Client: How does a binder grip a site where hydrophobic side chains sit among acidic ones, beside a strand with polar backbone groups? My target is the antirestriction protein ArdC from Litorivivens.

Target sequence: MIRHFVLLKWNQTLSEEQLTTFNAAYAALPEQVTSIRNIAHGPDKQFYPGNYDYVLMLDFDNKADLDDYVASPAHAELLEKVVGPFLEGWAIAQIEI

Starting minibinder, 84 residues: MVEELKELLREYGGNPYALVAAGFAALRALRESGAPPEVLDRLRRLIIRHMLRVYRAHVGGEEVSEEELRRMVEELEREVEEAQ

Backbone model:
């Protein structure tokens, strides 16, 4: 199983309404991309200085399923239309679990 | 500042993932220095477009060619230049 992490940095402090929109969009991903086995997402707790602002974790059976997600319309729409307007930093990592 | 940001983009332009990260670093620096919102918006959209291109290349089993990577660097440099 492949665990995919995404860390996002915002260009501004998000409103409660904007965060609600982001949370809902990520929560809907498993319905759009059925190969997602597990999901976790939300604003970073800001326990340490220098942290990113939002975290996403997705699990897939294999790399091919991760690649299908990455190339999917659901991923592109999320990146371009939902989070993209606020995006100022991005990092990813993958581990085998 | 603009010349320093262009040098950053060129320095990391040999790796498509590093270029996207450098692009976001340049975007943050320009926003903090008060660049016009329309310039920031164009640069951000370009960085995201490059990010999606890099993802698609990896799904297709290809690397982003040196020529395409140079074009991506040049596009980012042009948007950074417009912040002056």
């Amino acid at each position: 199983m492949i665990r995919h992490f995404v860390l996002l940095k915002w260009n501004q402090t998000l409103s409660e309404e904007q965060l609600t929109t982001f949370n809902a969009a990520y929560a809907a991903l498993p319905e759009q991309v059925t190969s997602i086995r597990n999901i976790a997402h939300g604003p970073d707790k800001q326990f340490y200085p220098g942290n990113y602002d939002y975290v996403l974790m997705l699990d897939f059976d294999n790399k091919a399923d991760l690649d299908d997600y990455v190339a999917s319309p659901a991923h592109a729409e999320l990146l371009e239309k939902v989070v993209g307007p606020f995006l100022e930093g991005w990092a990813i990592a993958q581990i085998e679990i | 500042m603009v010349e320093e940001l262009k040098e950053l983009l060129r320095e990391y332009g040999g790796n498509p993932y590093a270029l996207v990260a450098a692009g976001f670093a340049a975007l943050r620096a320009l926003r903090e220095s008060g660049a016009p919102p329309e310039v920031l918006d164009r640069l951000r959209r370009l960085i995201i477009r490059h990010m999606l291109r890099v993802y698609r290349a990896h799904v297709g089993g290809e690397e982003v060619s040196e020529e395409e990577l140079r074009r991506m660097v040049e596009e980012l440099e042009r948007e950074v230049e417009e912040a002056q």

Consultant: It has to cover the greasy surface while finding partners for any polar groups it buries. Here binder helix 2 lies against the target strand carrying E88 and W90, and helix 3 reaches the target's helical surface around V70 and L79. All structures and binding changes here are computed predictions, with no laboratory measurement behind them.

Client: Each design makes substitutions in the current lead, initially the starting binder. What does R31N, on helix 2, do?

Consultant: It ranks far worse. The arginine forms a salt bridge with target E88 and a hydrogen bond to the backbone of target N11. Asparagine is neutral and much shorter, so it probably cannot reach these partners, though the variant's placement is too uncertain to tell.

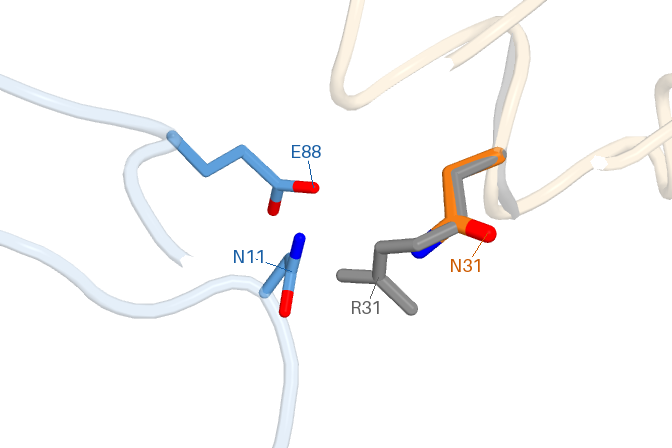
R31N overlaid on the earlier pose, with the old side chain gray, the new one orange, and target N11 and E88 blue. In every panel, a dashed line is a polar contact in that particular model; the discussion ignores those that don't recur across predictions.

Client: And L52A, on helix 3?

Consultant: That is predicted to impair binding severely. Leucine rests against target A76, L79 and E80, and with alanine no reliable binding mode emerges. A lone methyl group probably leaves that patch uncovered.

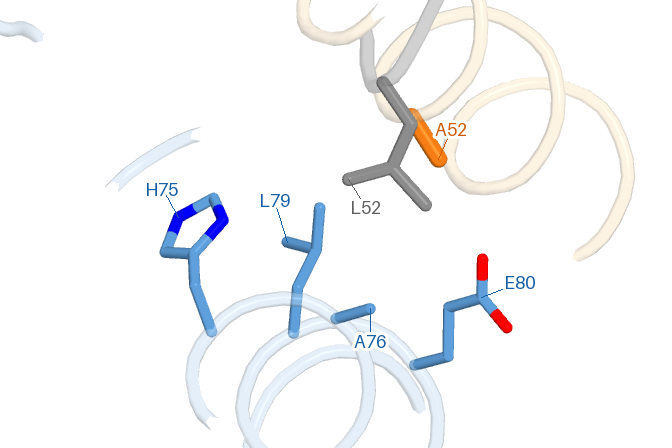
L52A beside target H75, A76, L79 and E80.

Client: What about F24L+M51F, one on each of those helices?

Consultant: It is expected to hurt badly. Binder F24 spans target L87 through W90, while M51 touches target L79 and W90. The pair removes a ring in one place and adds rigid bulk in another. Without a dependable pose, neither change can be singled out.

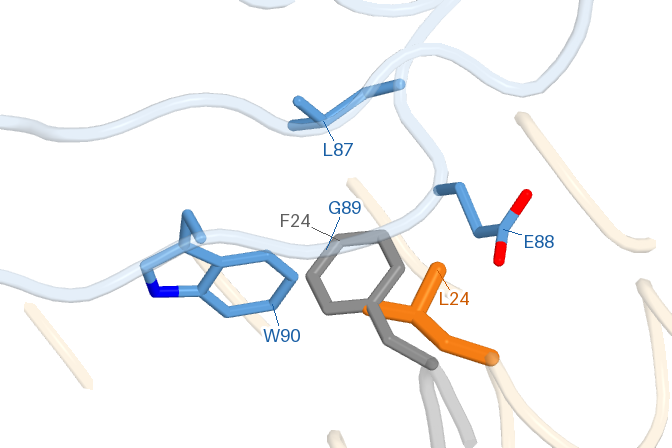
F24L with target L87, E88, G89 and W90.

Client: How does A21Q+I48V fare?

Consultant: It ranks far better and becomes the current lead. On helix 2, alanine has no lasting contact, whereas glutamine hydrogen-bonds to the backbone of target W90. On helix 3, the smaller valine keeps target G84 and trades L79 for E80. Nearby, binder M51, V54 and Y55 gain contact with target L87, W90 and L79, respectively. The new bond, a closer fit, or both could be responsible.

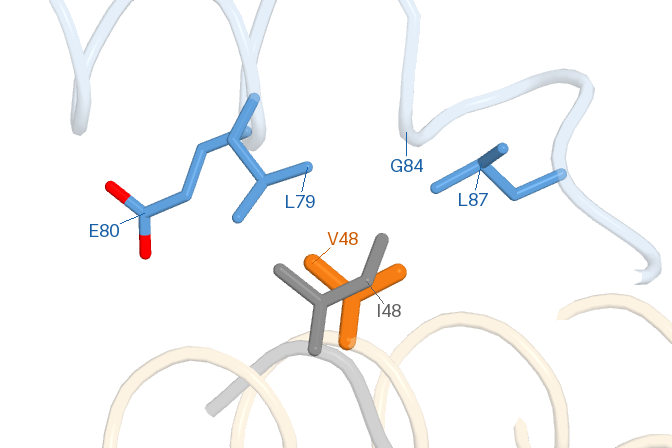
I48V among target L79, E80, G84 and L87.

Client: With those carried forward, what does Y55E do on helix 3?

Consultant: The ranking is about the same, so the current lead stays. Tyrosine lies against target V70, H75, L79 and W90 and hydrogen-bonds to W90. Glutamate loses L79 but keeps the other neighbours and bonds to H75 instead. That polar link may offset the missing ring.

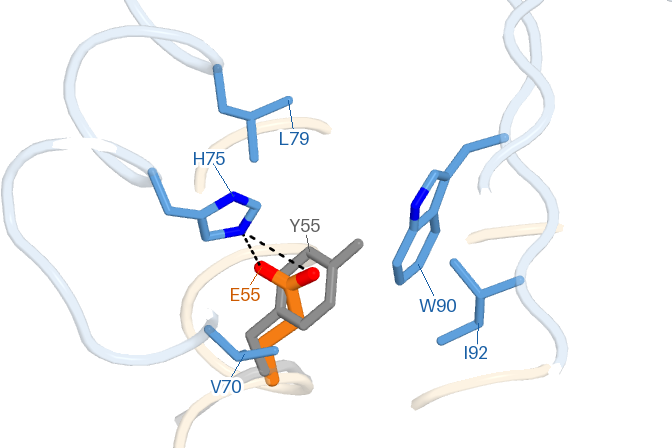
Y55E with target V70, H75, L79, W90 and I92.

Client: And R44I, earlier in that helix?

Consultant: This design ranks worse. In the current lead, arginine runs along target P85, F86 and L87 and hydrogen-bonds to the P85 backbone. Isoleucine touches only P85. It has less reach and no side-chain donor, either of which may explain the decline.

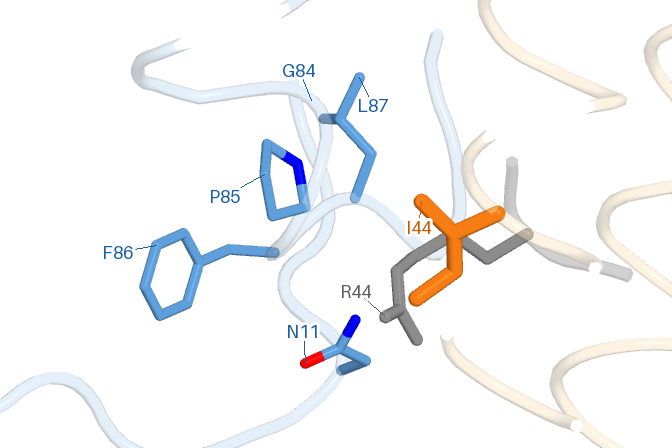
R44I near target N11, G84, P85, F86 and L87.

Client: What comes of Y17M+V59I?

Consultant: Predicted binding is essentially unchanged, and the pair is not kept. On helix 2, methionine gives up tyrosine's contacts with target W90 and I92, including a bond to the I92 backbone. On helix 3, isoleucine meets target D67 and V70 just as valine does. The tyrosine seems dispensable here, unless the isoleucine masks its loss.

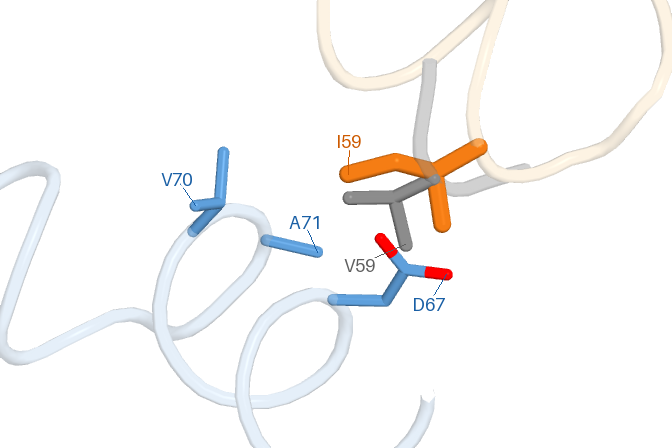
V59I beside target D67, V70 and A71.

Client: How about Y17W+Q21V, both on helix 2?

Consultant: Together they are expected to hurt. Tryptophan still covers target W90 and I92 but drops the backbone bond to I92. Valine only grazes W90 and cannot replace glutamine's bond there. This suggests that the strand rewards polar pairing as well as coverage, though the two effects are not separated.

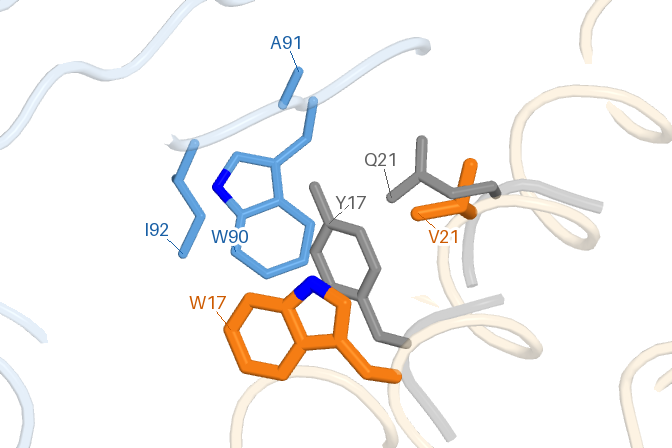
Y17W+Q21V against target W90, A91 and I92.

Client: And V48M+Y55D, on helix 3?

Consultant: That ranks far worse, with no trustworthy placement of the binder. Methionine may crowd the spot where valine meets target E80 and G84. Aspartate may be too short to bond with target W90 as tyrosine does, or with H75 as glutamate does. Both explanations are conjecture.

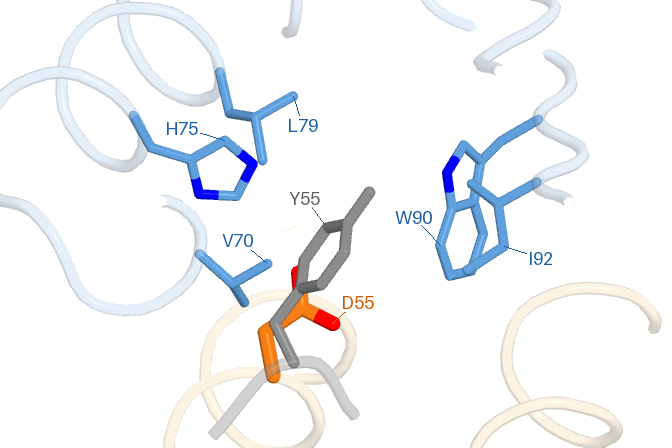
Y55D with target V70, H75, L79, W90 and I92.

Client: What does F24N do alone?

Consultant: It is predicted to impair binding greatly. Phenylalanine's broad cover of target L87 through W90 shrinks to contact with E88, including a backbone hydrogen bond. The binder shifts, and its Q21 loses the bond to target W90. Even a new salt bridge from binder R28 to target E88 does not compensate, suggesting that the ring seats helix 2.

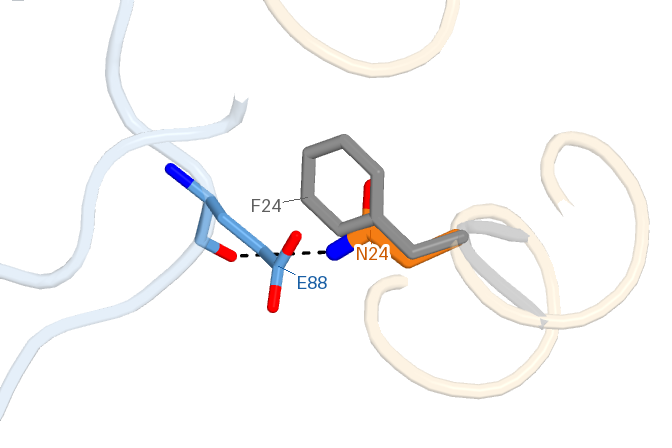
F24N beside target E88, with the old binder overlaid on the new pose.

Client: What about Q21E+Y55L?

Consultant: It ranks worse than the current lead. Glutamate lacks glutamine's amide donor and loses the backbone bond to target W90. Leucine touches only W90, without tyrosine's hydrogen bond, and binder Y17 and V20 also come away from that tryptophan. Either substitution could be loosening the fit.

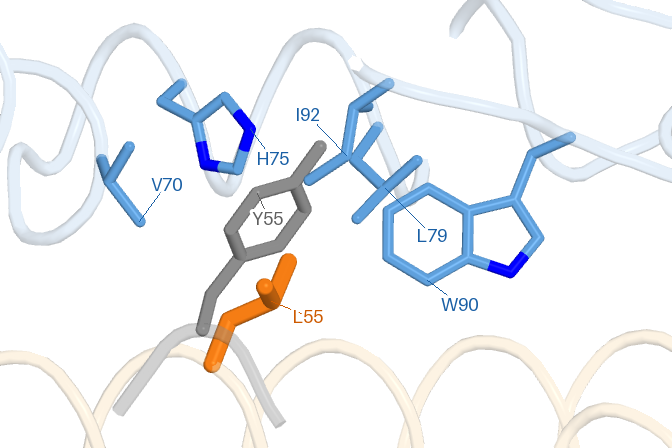
Y55L near target V70, H75, L79, W90 and I92.

Client: And Y17F+R44L?

Consultant: This pair is expected to hurt a great deal. Phenylalanine, lacking tyrosine's hydroxyl, no longer holds on to target W90 or I92. Leucine touches target P85 and L87 but cannot bond to the backbone. The result fits R44I, although the larger drop cannot be assigned to either position.

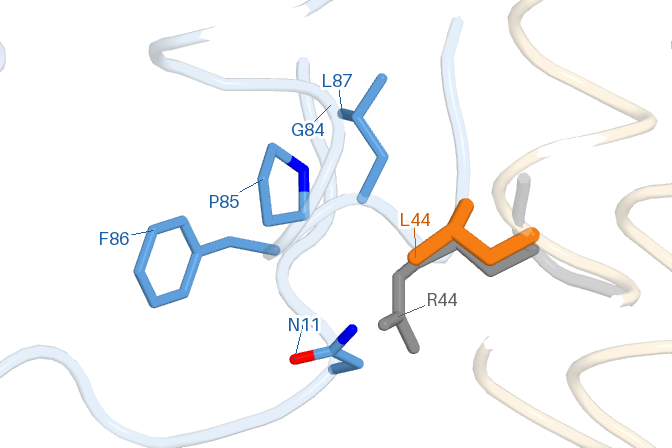
R44L with target N11, G84, P85, F86 and L87.

Client: How does V20T+F24L, on helix 2, turn out?

Consultant: It ranks far worse. Valine sits against target W90, which the more polar threonine hardly reaches. Leucine keeps all of phenylalanine's neighbours, yet binder Y55 loses its bond to W90. A branched chain may be a poor stand-in for a flat ring, but threonine could also be to blame.

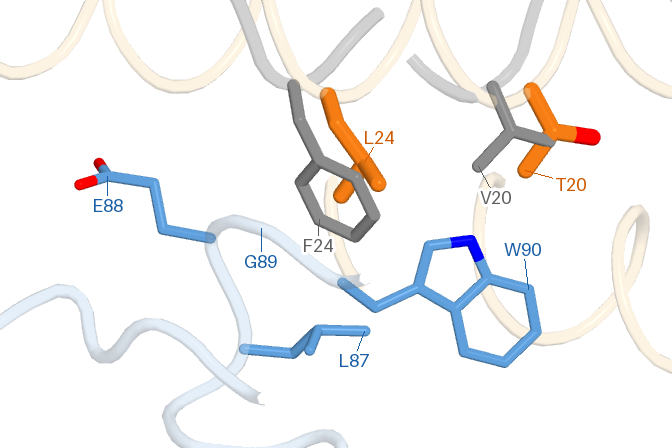
V20T+F24L against target L87, E88, G89 and W90.

Client: What about R28H+Y55F?

Consultant: The pair is predicted to impair binding sharply. On helix 2, arginine bonds to the backbone of target E88, and histidine still bonds to that residue. Phenylalanine keeps tyrosine's packing but loses the bond to target W90. The missing hydroxyl or arginine's lost charge may matter, but such modest contact changes do not fully explain the drop.

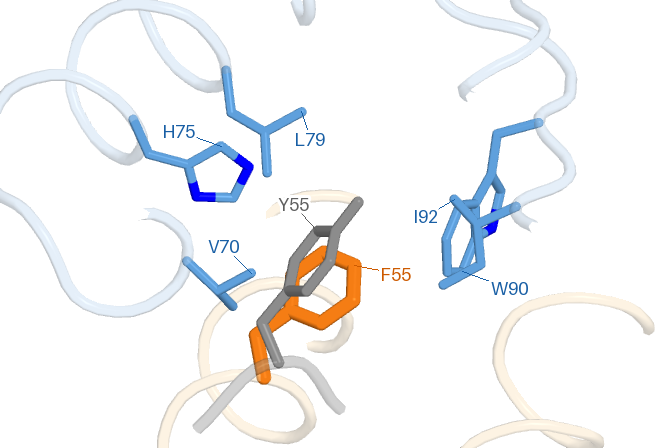
Y55F among target V70, H75, L79, W90 and I92.

Client: And V59A, late in helix 3?

Consultant: It is predicted to improve binding, and it becomes the current lead. Valine touches target D67 and V70, while alanine touches only D67. A smaller side chain may let the helix settle more comfortably, though no new contact accounts for the gain.

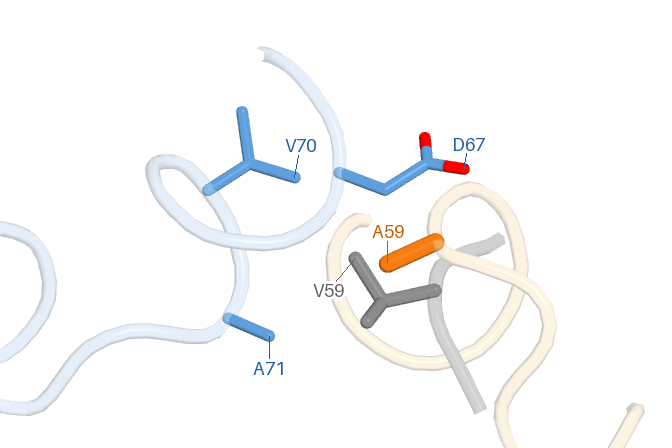
V59A beside target D67, V70 and A71.

Client: On that background, what does R31H+M51L do?

Consultant: It ranks about level, so neither substitution is kept. Histidine replaces the salt bridge to target E88 with a hydrogen bond and also touches N11. Leucine retains methionine's contacts with target L79 and W90 but loses L87. Both may be tolerated, or their effects may cancel.

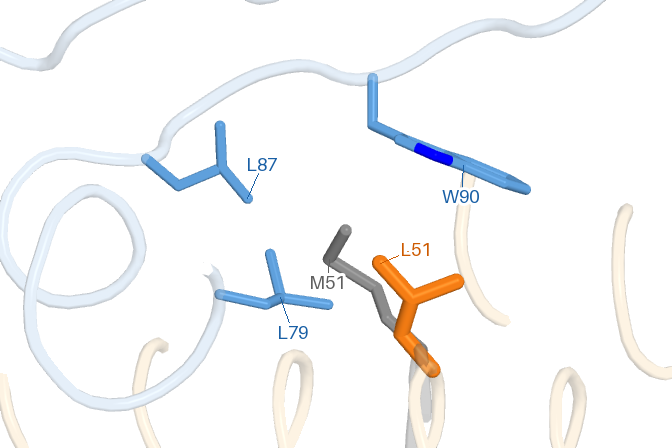
M51L with target L79, L87 and W90.

Client: What about R56Y, on helix 3?

Consultant: It is expected to make little difference, and the current lead stands. Neither side chain makes sustained contact with the target, which is probably why swapping a charge for a ring goes unnoticed.

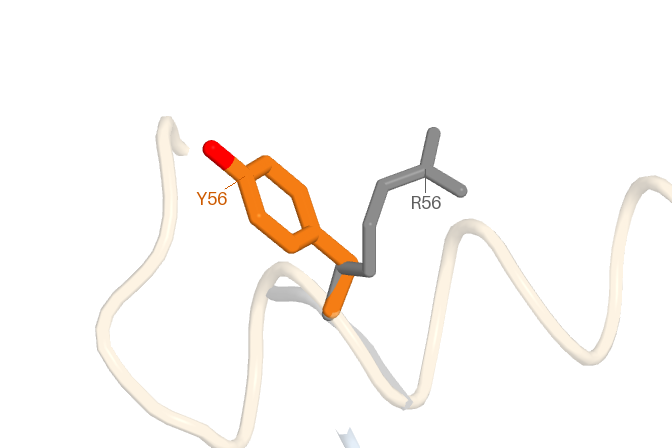
R56Y, with no target residue close enough to be drawn.

Client: And R44F+Y55K?

Consultant: That design ranks far worse, and its binding mode is unresolved. In the current lead, arginine bonds to the backbone of target L87, which a phenylalanine side chain cannot do. Lysine would bring a positive charge to tyrosine's largely hydrophobic spot among target V70, L79 and W90. Either change might unseat the binder.

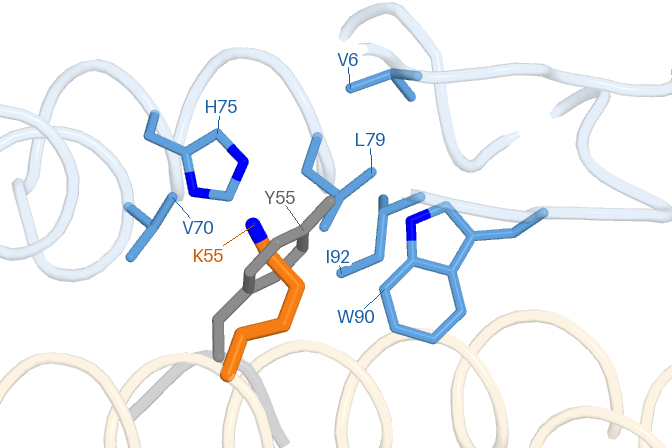
Y55K overlaid on the earlier pose, with target V6, V70, H75, L79, W90 and I92.

Client: How does R31H+R42K fare?

Consultant: It is expected to help and becomes the current lead. Histidine again exchanges the salt bridge for a hydrogen bond to target E88 and touches N11. Position 42, on helix 3, has no consistent target contact with either side chain. Binder R28 gains target K9, while V48 loses target E80. Histidine is the change at the interface, but it brings no net gain alongside M51L, so the credit stays with the pair.

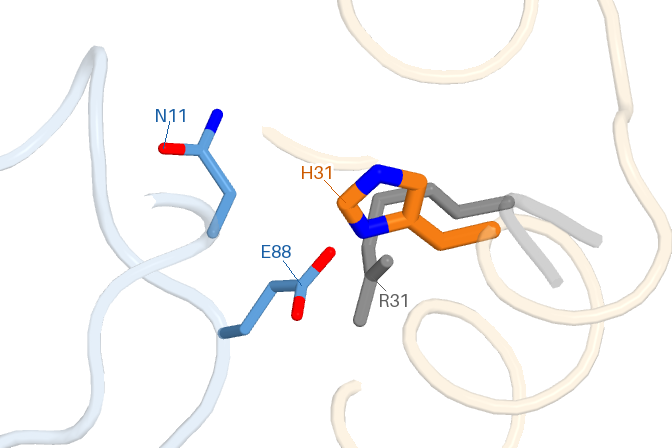
R31H beside target N11 and E88.

Client: Which design is best overall?

Consultant: That one, which carries A21Q+R31H+R42K+I48V+V59A. It ranks far better than the start, and its interface is predicted with confidence.

Final sequence: MVEELKELLREYGGNPYALVQAGFAALRALHESGAPPEVLDKLRRLIVRHMLRVYRAHAGGEEVSEEELRRMVEELEREVEEAQ

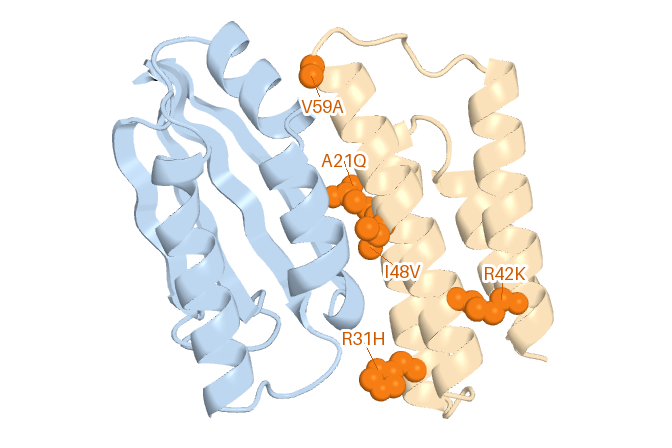
The whole final complex, with the target pale blue, the binder pale orange, and side chains that differ from the start as orange spheres.

Client: So what does this target want from a binder?

Consultant: The predictions favor hydrophobic cover over target W90 and L79. The clearest cases are the binder's aromatic F24 along the strand and its L52 against the helix, supported by V20, M51 and V54. Tyrosine at binder position 55 supplies both packing and a hydrogen bond, though glutamate ranks similarly.

Around that core, they favor side chains that reach polar partners: binder R44 for the backbone around target P85, and R28 plus histidine or arginine at 31 for target E88. Binder Y17 bonds to the strand but appears more negotiable. Q21 and V48 are favored as a pair, although the glutamine's bond is not evident in the final complex. At 59, alanine is preferred to valine.

They argue against asparagine at binder positions 24 or 31, alanine at 52, and hydrophobic replacements at 44. Leucine at 24, and aspartate, lysine, leucine or phenylalanine at 55, also deserve caution, though each ranks poorly only in combination and is never assessed alone.